# Side-chain requirements of a minibinder against a Trametes YCII-related protein

The target was a YCII-related domain-containing protein from Trametes, and the sequence used may represent a single domain of it. The site was a helical surface on which small and nonpolar side chains lay among polar ones.

Target sequence: MSASTPTLNLFHVYAVDKPDSQRTKHAAQHLAQNTPHFQSGVIRLGGALLPADTKSTDPDATTKLNGSFIIVQAESIDVVWGLIKKDVFYTSGEVWDLEKIFVTPVFIPLKEAKFY

Starting design, a 64-residue minibinder: MISTPIIGPRGERFYVAYVRQGDESTLVVIRDGENDPAARYDDPDLTEDEALDRARRAVREILR

Predicted starting complex, target first:
Amino acid sequence: MSASTPTLNLFHVYAVDKPDSQRTKHAAQHLAQNTPHFQSGVIRLGGALLPADTKSTDPDATTKLNGSFIIVQAESIDVVWGLIKKDVFYTSGEVWDLEKIFVTPVFIPLKEAKFY
Amino acid sequence: MISTPIIGPRGERFYVAYVRQGDESTLVVIRDGENDPAARYDDPDLTEDEALDRARRAVREILR
């Protein structure tokens, strides 16, 4: 039996990769680990960061990924950090710079986003 | 790259991801509730079309 529906508290997670990030090595595990969170709605949106001089439409953009962002629905910031600290991008020590992970509550006035 | 759950005969749930980046490809199978992969295959010759069948075989072996 599930608990009562949690309040819709939203958090933005911004995580910067190490300069010598092993993102490709861990990407499949990262996706597999987070699939249930996308299915349950715990993670509402997620993606990868690009360098400041790269546009998402550049043909080689996906070879330059240097970080992650997600929007998380959770009851508290501590729950969000629990997700982050279980992620292989965190636990491997080889992807995210652990001093450059930033979590902040956010307010999102638009109900839906459309891309492309 | 799409993760498709595989459901075992007793309702066991496994999450699957296949990623190809350049000449590298990785298939990972993770059992629901666990953090470490139950199986991982780093095989540059494995295609996305083959990945689901490979994952289903891995699950059958895990559940033996």

The site comprised target residues T24, K25, A27, A28, Q29, L31, A32, Q33, T35, P36, Q39 and K86, which the binder met with β-strands and a loop. Each mutant was built on, and compared with, the best design up to that point, termed the current lead. All structures and effects described here were computed rather than measured.

## 1. D36->S

Binder D36, a loop residue, only grazed target Q29. Swapping it for serine left the modelled interface essentially unchanged, and the starting design remained the current lead. Serine made the same marginal contact, suggesting that the negative charge contributed little.

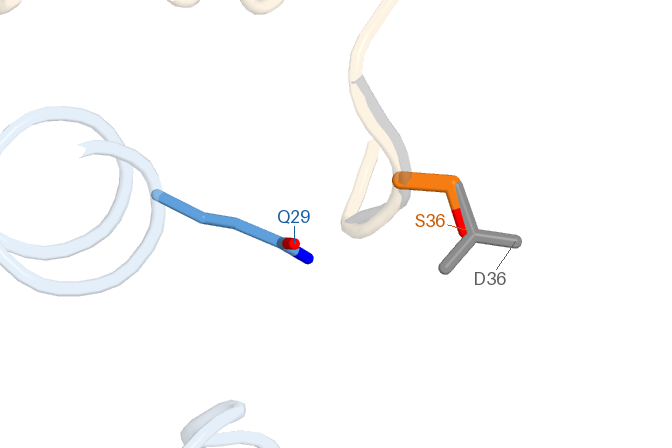
The D36->S swap near target Q29, with the old side chain in gray, the new one in orange and target residues in blue. The close-ups each come from a single predicted structure, whose polar contacts are dashed; a bond that most other predictions lack is treated as absent in the text.

## 2. P37->L

In the same binder loop, P37 rested against target Q29. With leucine there, the modelled interface deteriorated sharply, and the swap was discarded. Leucine still reached Q29, but binder V19 lost its contact with target A27. The compact, rigid proline may have held the loop in a shape that let the neighbouring strands seat properly.

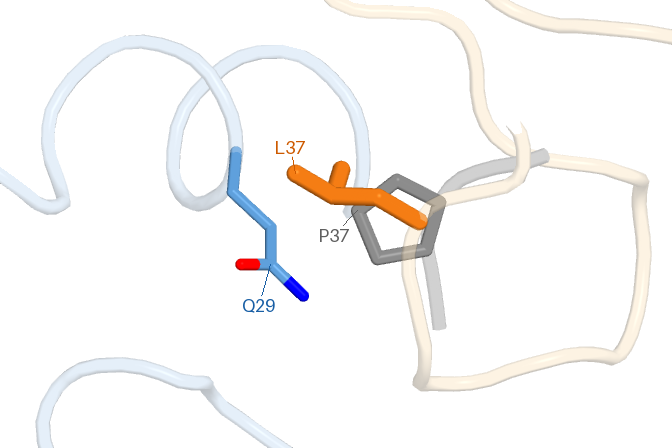
The P37->L swap beside target Q29.

## 3. M1->T

The binder's N-terminal methionine lightly brushed target L31. Threonine made no appreciable difference to the modelled interface and was not retained. The shorter side chain had no stable contact with the target, so the original one was probably dispensable.

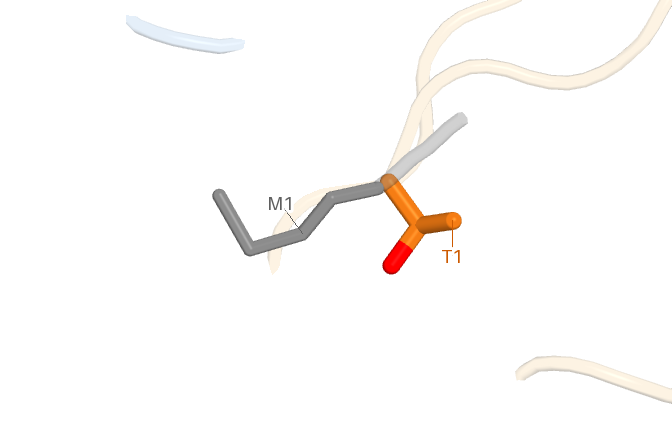
The M1->T swap, with no target residue near enough to be drawn.

## 4. A17->D

A17, on the binder's second strand, nestled among target A28, L31 and A32. Aspartate caused a severe deterioration of the modelled interface and was rejected. The mutant could not be placed on the target with confidence. A larger, charged group probably could neither fit this tight nonpolar patch nor compensate for the water it would shed.

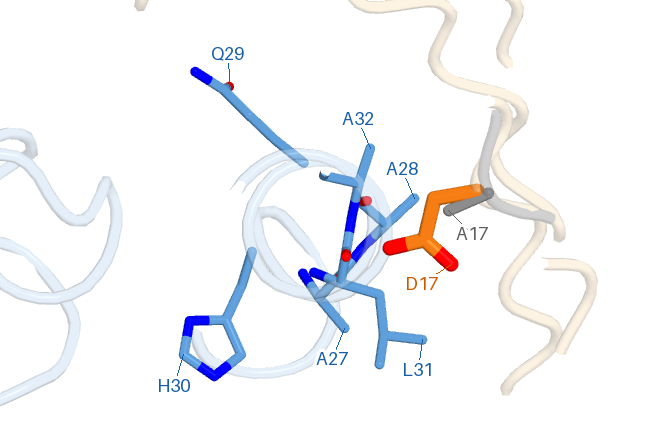
The A17->D mutant laid onto the earlier design's pose, with target A27, A28, Q29, H30, L31 and A32.

## 5. Y15->N

Also on the second strand, binder Y15 lay against target T35 and P36. The modelled interface improved with asparagine, and this mutant became the current lead. N15 kept both partners, while binder S3 gained packing against target L31. In this background the smaller side chain may have let the first strand settle closer to the helix.

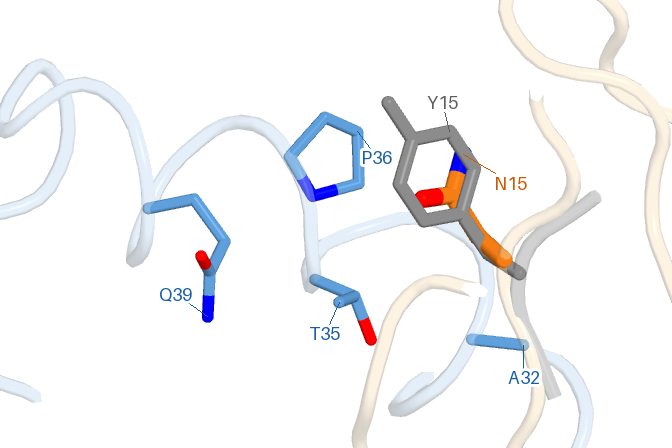
The Y15->N swap, with target A32, T35, P36 and Q39.

## 6. R40->W

From the binder's fourth strand, R40 hydrogen-bonded to the backbone of target K25. On swapping it for tryptophan the modelled interface deteriorated, so arginine stayed. The indole leaned on target Q29 instead, and this packing apparently did not replace the bond made by the long, flexible donor.

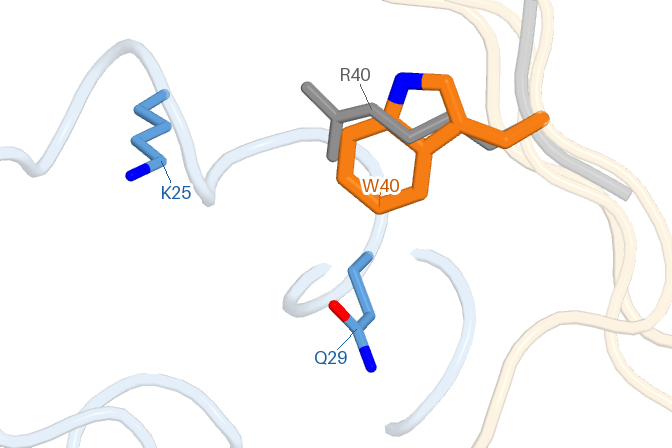
The R40->W swap, with target K25 and Q29.

## 7. D32->K

Binder loop residue D32 had only glancing contact with target P36. Reversing its charge made the modelled interface deteriorate, and the current lead stood. Lysine found no lasting partner on the target, although binder N35 gained a hydrogen bond to target Q33. These contacts did not explain the decline.

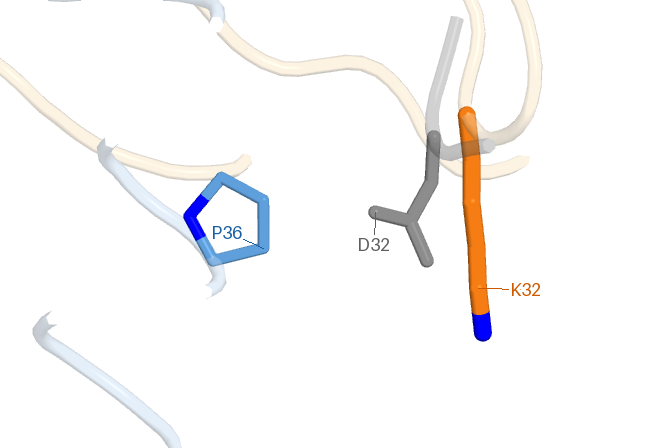
The D32->K swap near target P36.

## 8. A17->S + Q21->D + D36->I

Binder A17 sat against target A28, L31 and A32, binder Q21 both packed against and hydrogen-bonded to target T24, and binder D36 skimmed target Q29. The combination produced a large deterioration in the modelled interface and was dropped. No reliable binding arrangement emerged. A polar group at position 17 was a plausible cause, given the aspartate result, but the three swaps could not be separated.

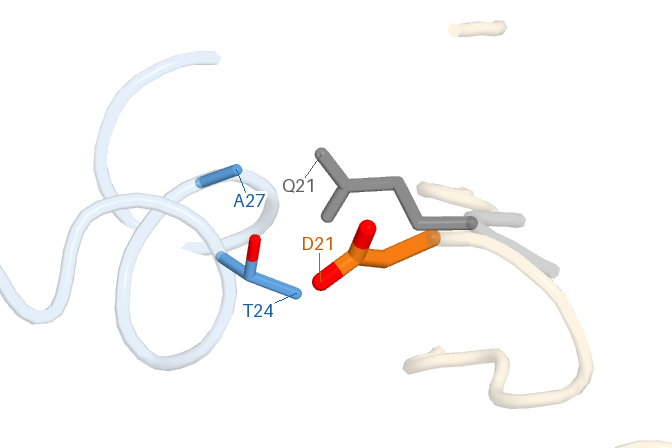
The Q21->D swap, with the mutant laid onto the earlier design's pose beside target T24 and A27.

## 9. S3->A + P5->H + S25->A

On the binder's first strand, S3 touched target L31 and hydrogen-bonded to target T35, while P5 packed against target Q39. Binder S25, on the third strand, had no persistent target contact. Together the swaps improved the modelled interface, and all three passed into the current lead.

A3 kept the L31 contact without the hydrogen bond, and A25 remained clear of the target. Binder H5 and R13 both formed hydrogen bonds to target Q39, whereas binder N15 lost its packing on target T35. Better pairing with the Q39 amide may have driven the gain, although no swap was tested alone.

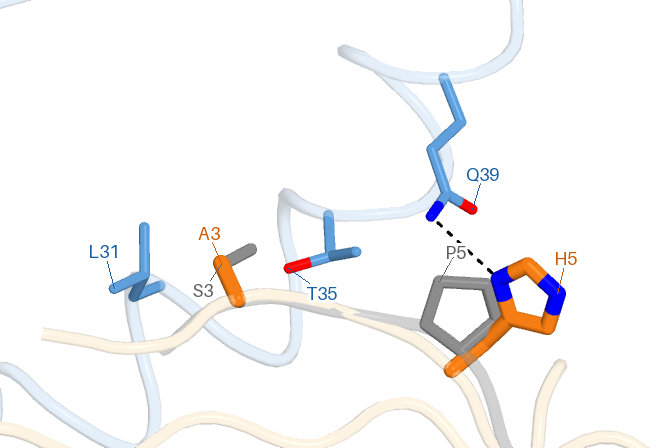
The S3->A and P5->H swaps, with target L31, T35 and Q39.

## 10. N15->Y

Binder N15 now packed only against target P36. Returning it to tyrosine improved the modelled interface, making this mutant the current lead. The ring covered target T35 as well as P36, and binder N35 gained a hydrogen bond to target Q33 while losing one from its backbone to target Q29.

Because the opposite swap had helped earlier, the preference at position 15 appeared to depend on its surroundings. Once binder S3 and N15 no longer engaged target T35, the longer side chain may have been needed to reach it.

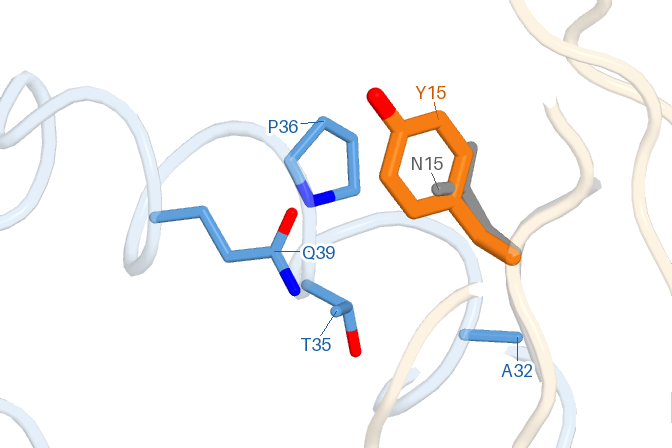
The N15->Y swap, with target A32, T35, P36 and Q39.

## 11. A17->T

The methyl group of binder A17 was in contact with target A28, L31 and A32. With threonine, the modelled interface deteriorated markedly, and alanine was kept. T17 still packed against L31 and A32 and even hydrogen-bonded to the backbone of A28. As with aspartate, added bulk and polarity probably suited this close approach poorly, and the new bond did not offset them.

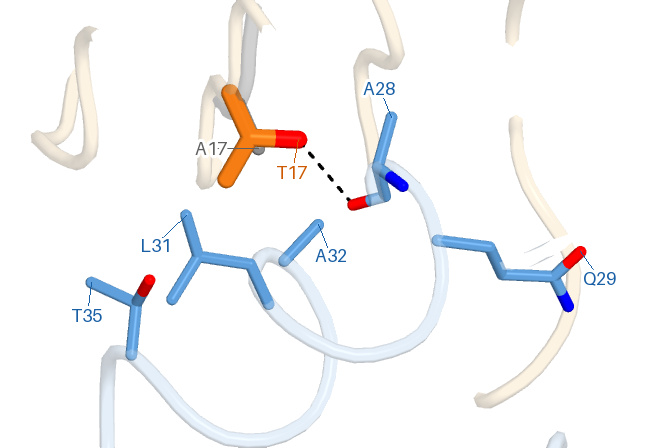
The A17->T swap, with target A28, Q29, L31, A32 and T35.

## 12. D36->P

Binder D36 lay at the fringe of target Q29. Proline led to a deterioration of the modelled interface and was not adopted. It made no steady contact, and neighbouring binder N35 lost both its backbone hydrogen bond to target Q33 and its bond to the backbone of target K86. Since serine had been tolerated, proline's restricted backbone probably distorted the loop.

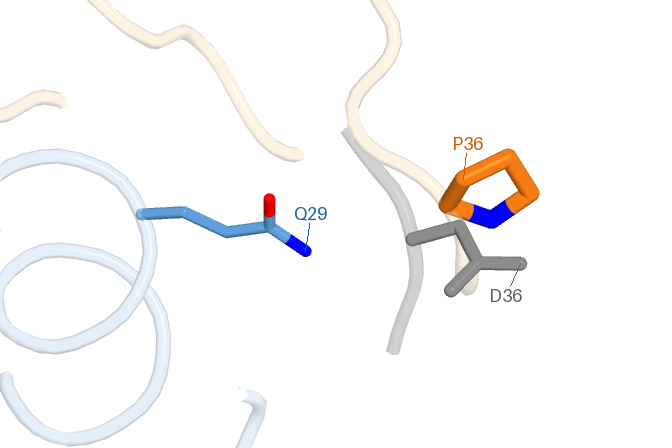
The D36->P swap near target Q29.

## 13. N35->F

Binder N35 hydrogen-bonded to target Q33 through both backbone and side chain, and also to the backbone of target K86. The modelled interface deteriorated with phenylalanine, leaving the current lead in place. F35 packed against target Q33, V88 and T91 and made a backbone hydrogen bond to target Q29, while binder Q21 gained one to the backbone of target T62. These additions seemingly counted for less than the amide's polar links.

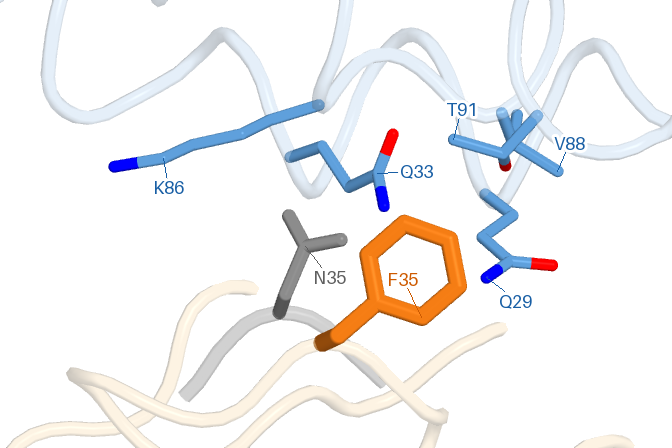
The N35->F swap, with target Q29, Q33, K86, V88 and T91.

## 14. A3->R + Y15->W + P37->A

Binder A3 packed against target L31, binder Y15 against target T35 and P36, and binder P37 against target Q29. A steep deterioration of the modelled interface followed, and none of the swaps was kept.

R3 still met L31 and W15 extended to target Q39, but A37 scarcely reached Q29. Binder H5 lost its hydrogen bond to Q39, and binder N35 gained a backbone bond to Q29. Crowding near Q39 or loss of the loop proline could have been responsible, but neither was isolated here.

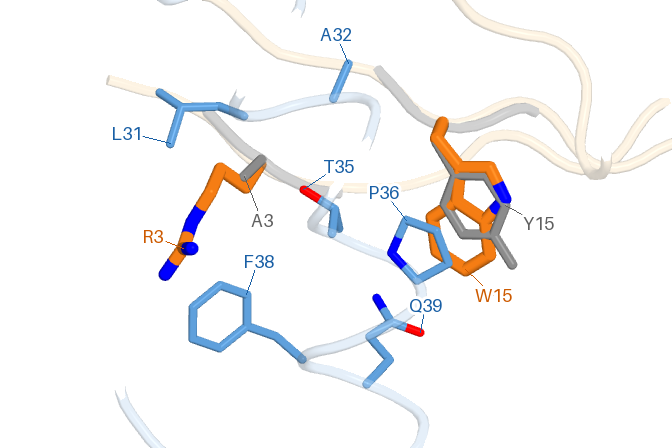
The Y15->W and A3->R swaps, with target L31, A32, T35, P36, F38 and Q39.

## 15. V19->W

V19, on the binder's second strand, lay over target A27 and A28. The modelled interface deteriorated greatly with tryptophan, so valine was retained. The mutant had no dependable position on the target. The two alanines presumably brought the helix so close to the sheet that an indole had no room.

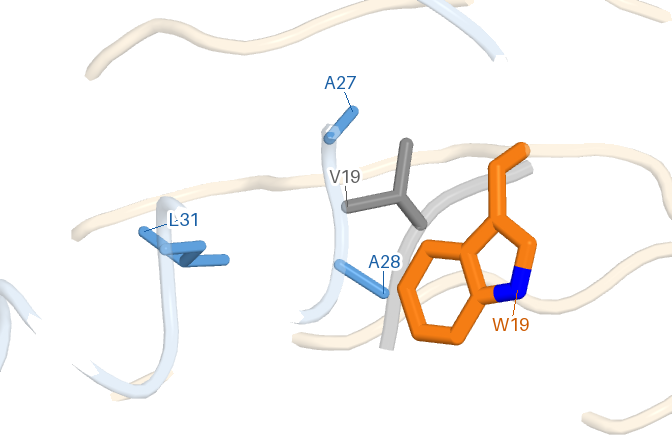
The V19->W swap, with target A27, A28 and L31.

## 16. H5->R + V16->A + D36->E

Binder H5 hydrogen-bonded to target Q39, while binder V16 and D36 only brushed target A32 and Q29, respectively. The modelled interface deteriorated, and the mutant was set aside. R5 merely grazed Q39, and A16 and E36 stayed peripheral. The lost hydrogen bond was a possible cause, although alanine might also have destabilised the second strand.

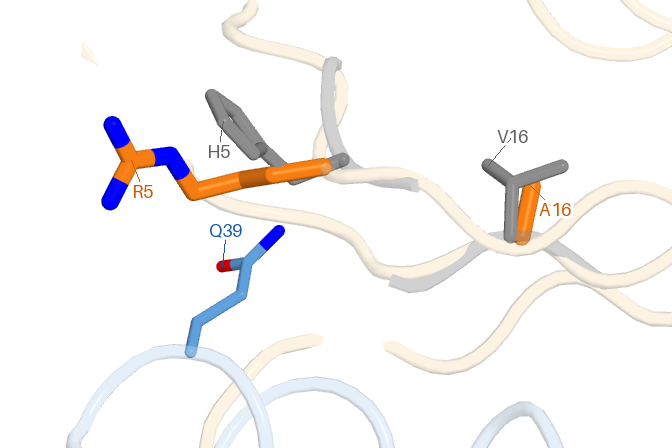
The H5->R and V16->A swaps, with target Q39.

## 17. I2->V

At the start of the binder's first strand, I2 had slight contact with target L31. The modelled interface held steady with valine, and the current lead was unchanged. V2 was similarly marginal, as expected of a conservative swap at the edge. A new hydrogen bond from binder Q21 to the backbone of target T62 brought no evident benefit.

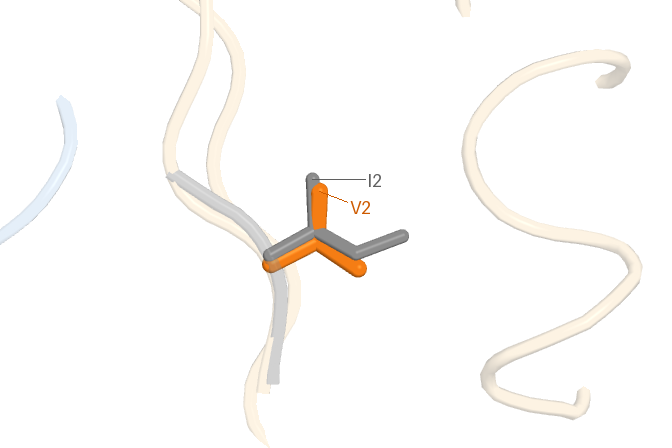
The I2->V swap, with no target residue close enough to appear.

## 18. Q21->F

Binder Q21, on the second strand, packed against target T24 and hydrogen-bonded to it. Phenylalanine neither improved nor degraded the modelled interface noticeably, and was not carried forward. Its ring lay against target T24 and A27. Broader packing may have balanced the lost bond, and this end of the site evidently had room for bulk.

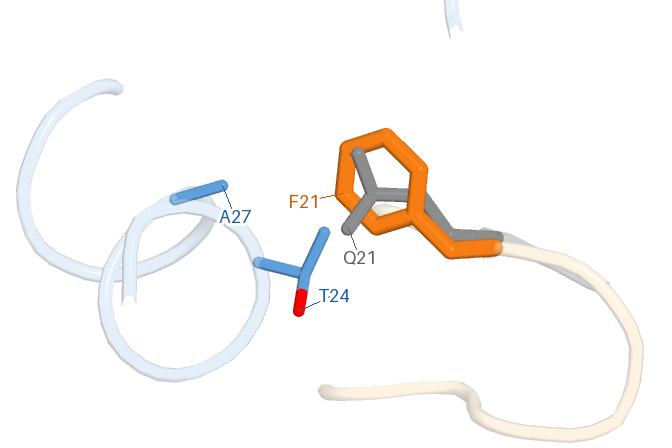
The Q21->F swap, with target T24 and A27.

## 19. V28->F

From the binder's third strand, V28 contacted target A28, Q29 and A32. Phenylalanine made the modelled interface deteriorate drastically and was rejected. No confident arrangement of the complex was found. As at binder position 19, an aromatic ring was probably too large for the narrow space between sheet and helix.

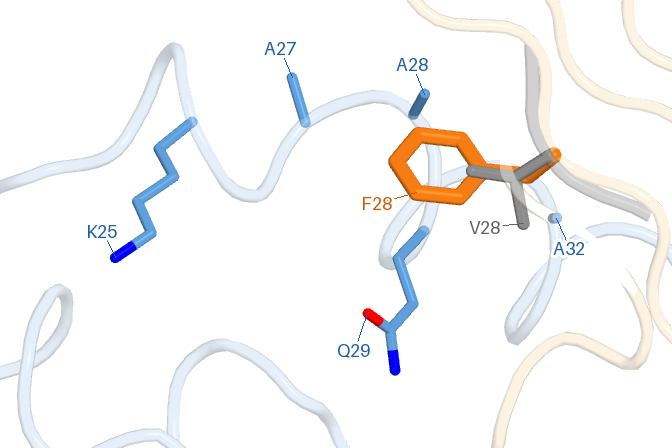
The V28->F mutant laid onto the earlier design's pose, with target K25, A27, A28, Q29 and A32.

## The best design and what the target favored

The best design was mutant 10, which differed from the start by S3->A + P5->H + S25->A, position 15 having returned to tyrosine. Its modelled interface was greatly improved over the starting one and was predicted with confidence.

Final sequence: MIATHIIGPRGERFYVAYVRQGDEATLVVIRDGENDPAARYDDPDLTEDEALDRARRAVREILR

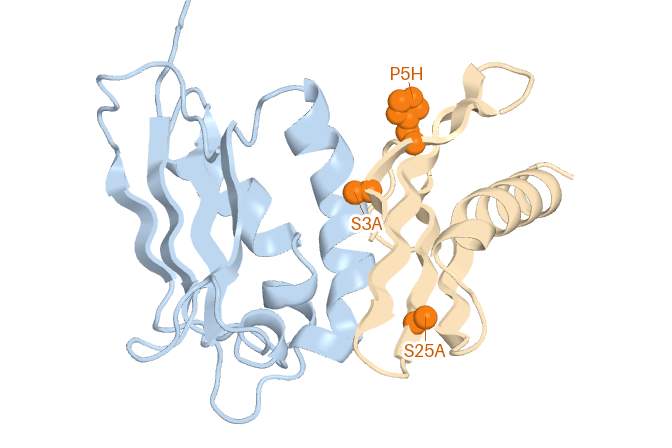
The final complex, with the target in pale blue, the binder in pale orange and side chains differing from the start as orange spheres.

The predictions favored a centre of compact, nonpolar side chains. Binder A17, V19 and V28 fitted closely against the helix face formed by target A27, A28, L31 and A32, flanked by binder T26 and I30, which were never varied. Around this centre, binder A3 met target L31, and Y15 covered target T35 and P36, with tyrosine preferred to asparagine only after the three swaps of mutant 9.

At the rim, the predictions favored well-placed hydrogen-bonding groups: binder N35 for target Q33 and the K86 backbone, binder R40 for the target K25 backbone and, less certainly, binder H5 for target Q39. The binder loop did best with proline at position 37, against target Q29, and with aspartate or serine at position 36. Binder positions 1, 2 and 21 tolerated the single swaps tried.

The predictions argued most strongly against larger, polar residues at binder position 17, aromatic rings at 19 and 28, and leucine at 37. They also disfavored proline at 36, lysine at 32, and trading the hydrogen bonds of binder N35 or R40 for aromatic packing.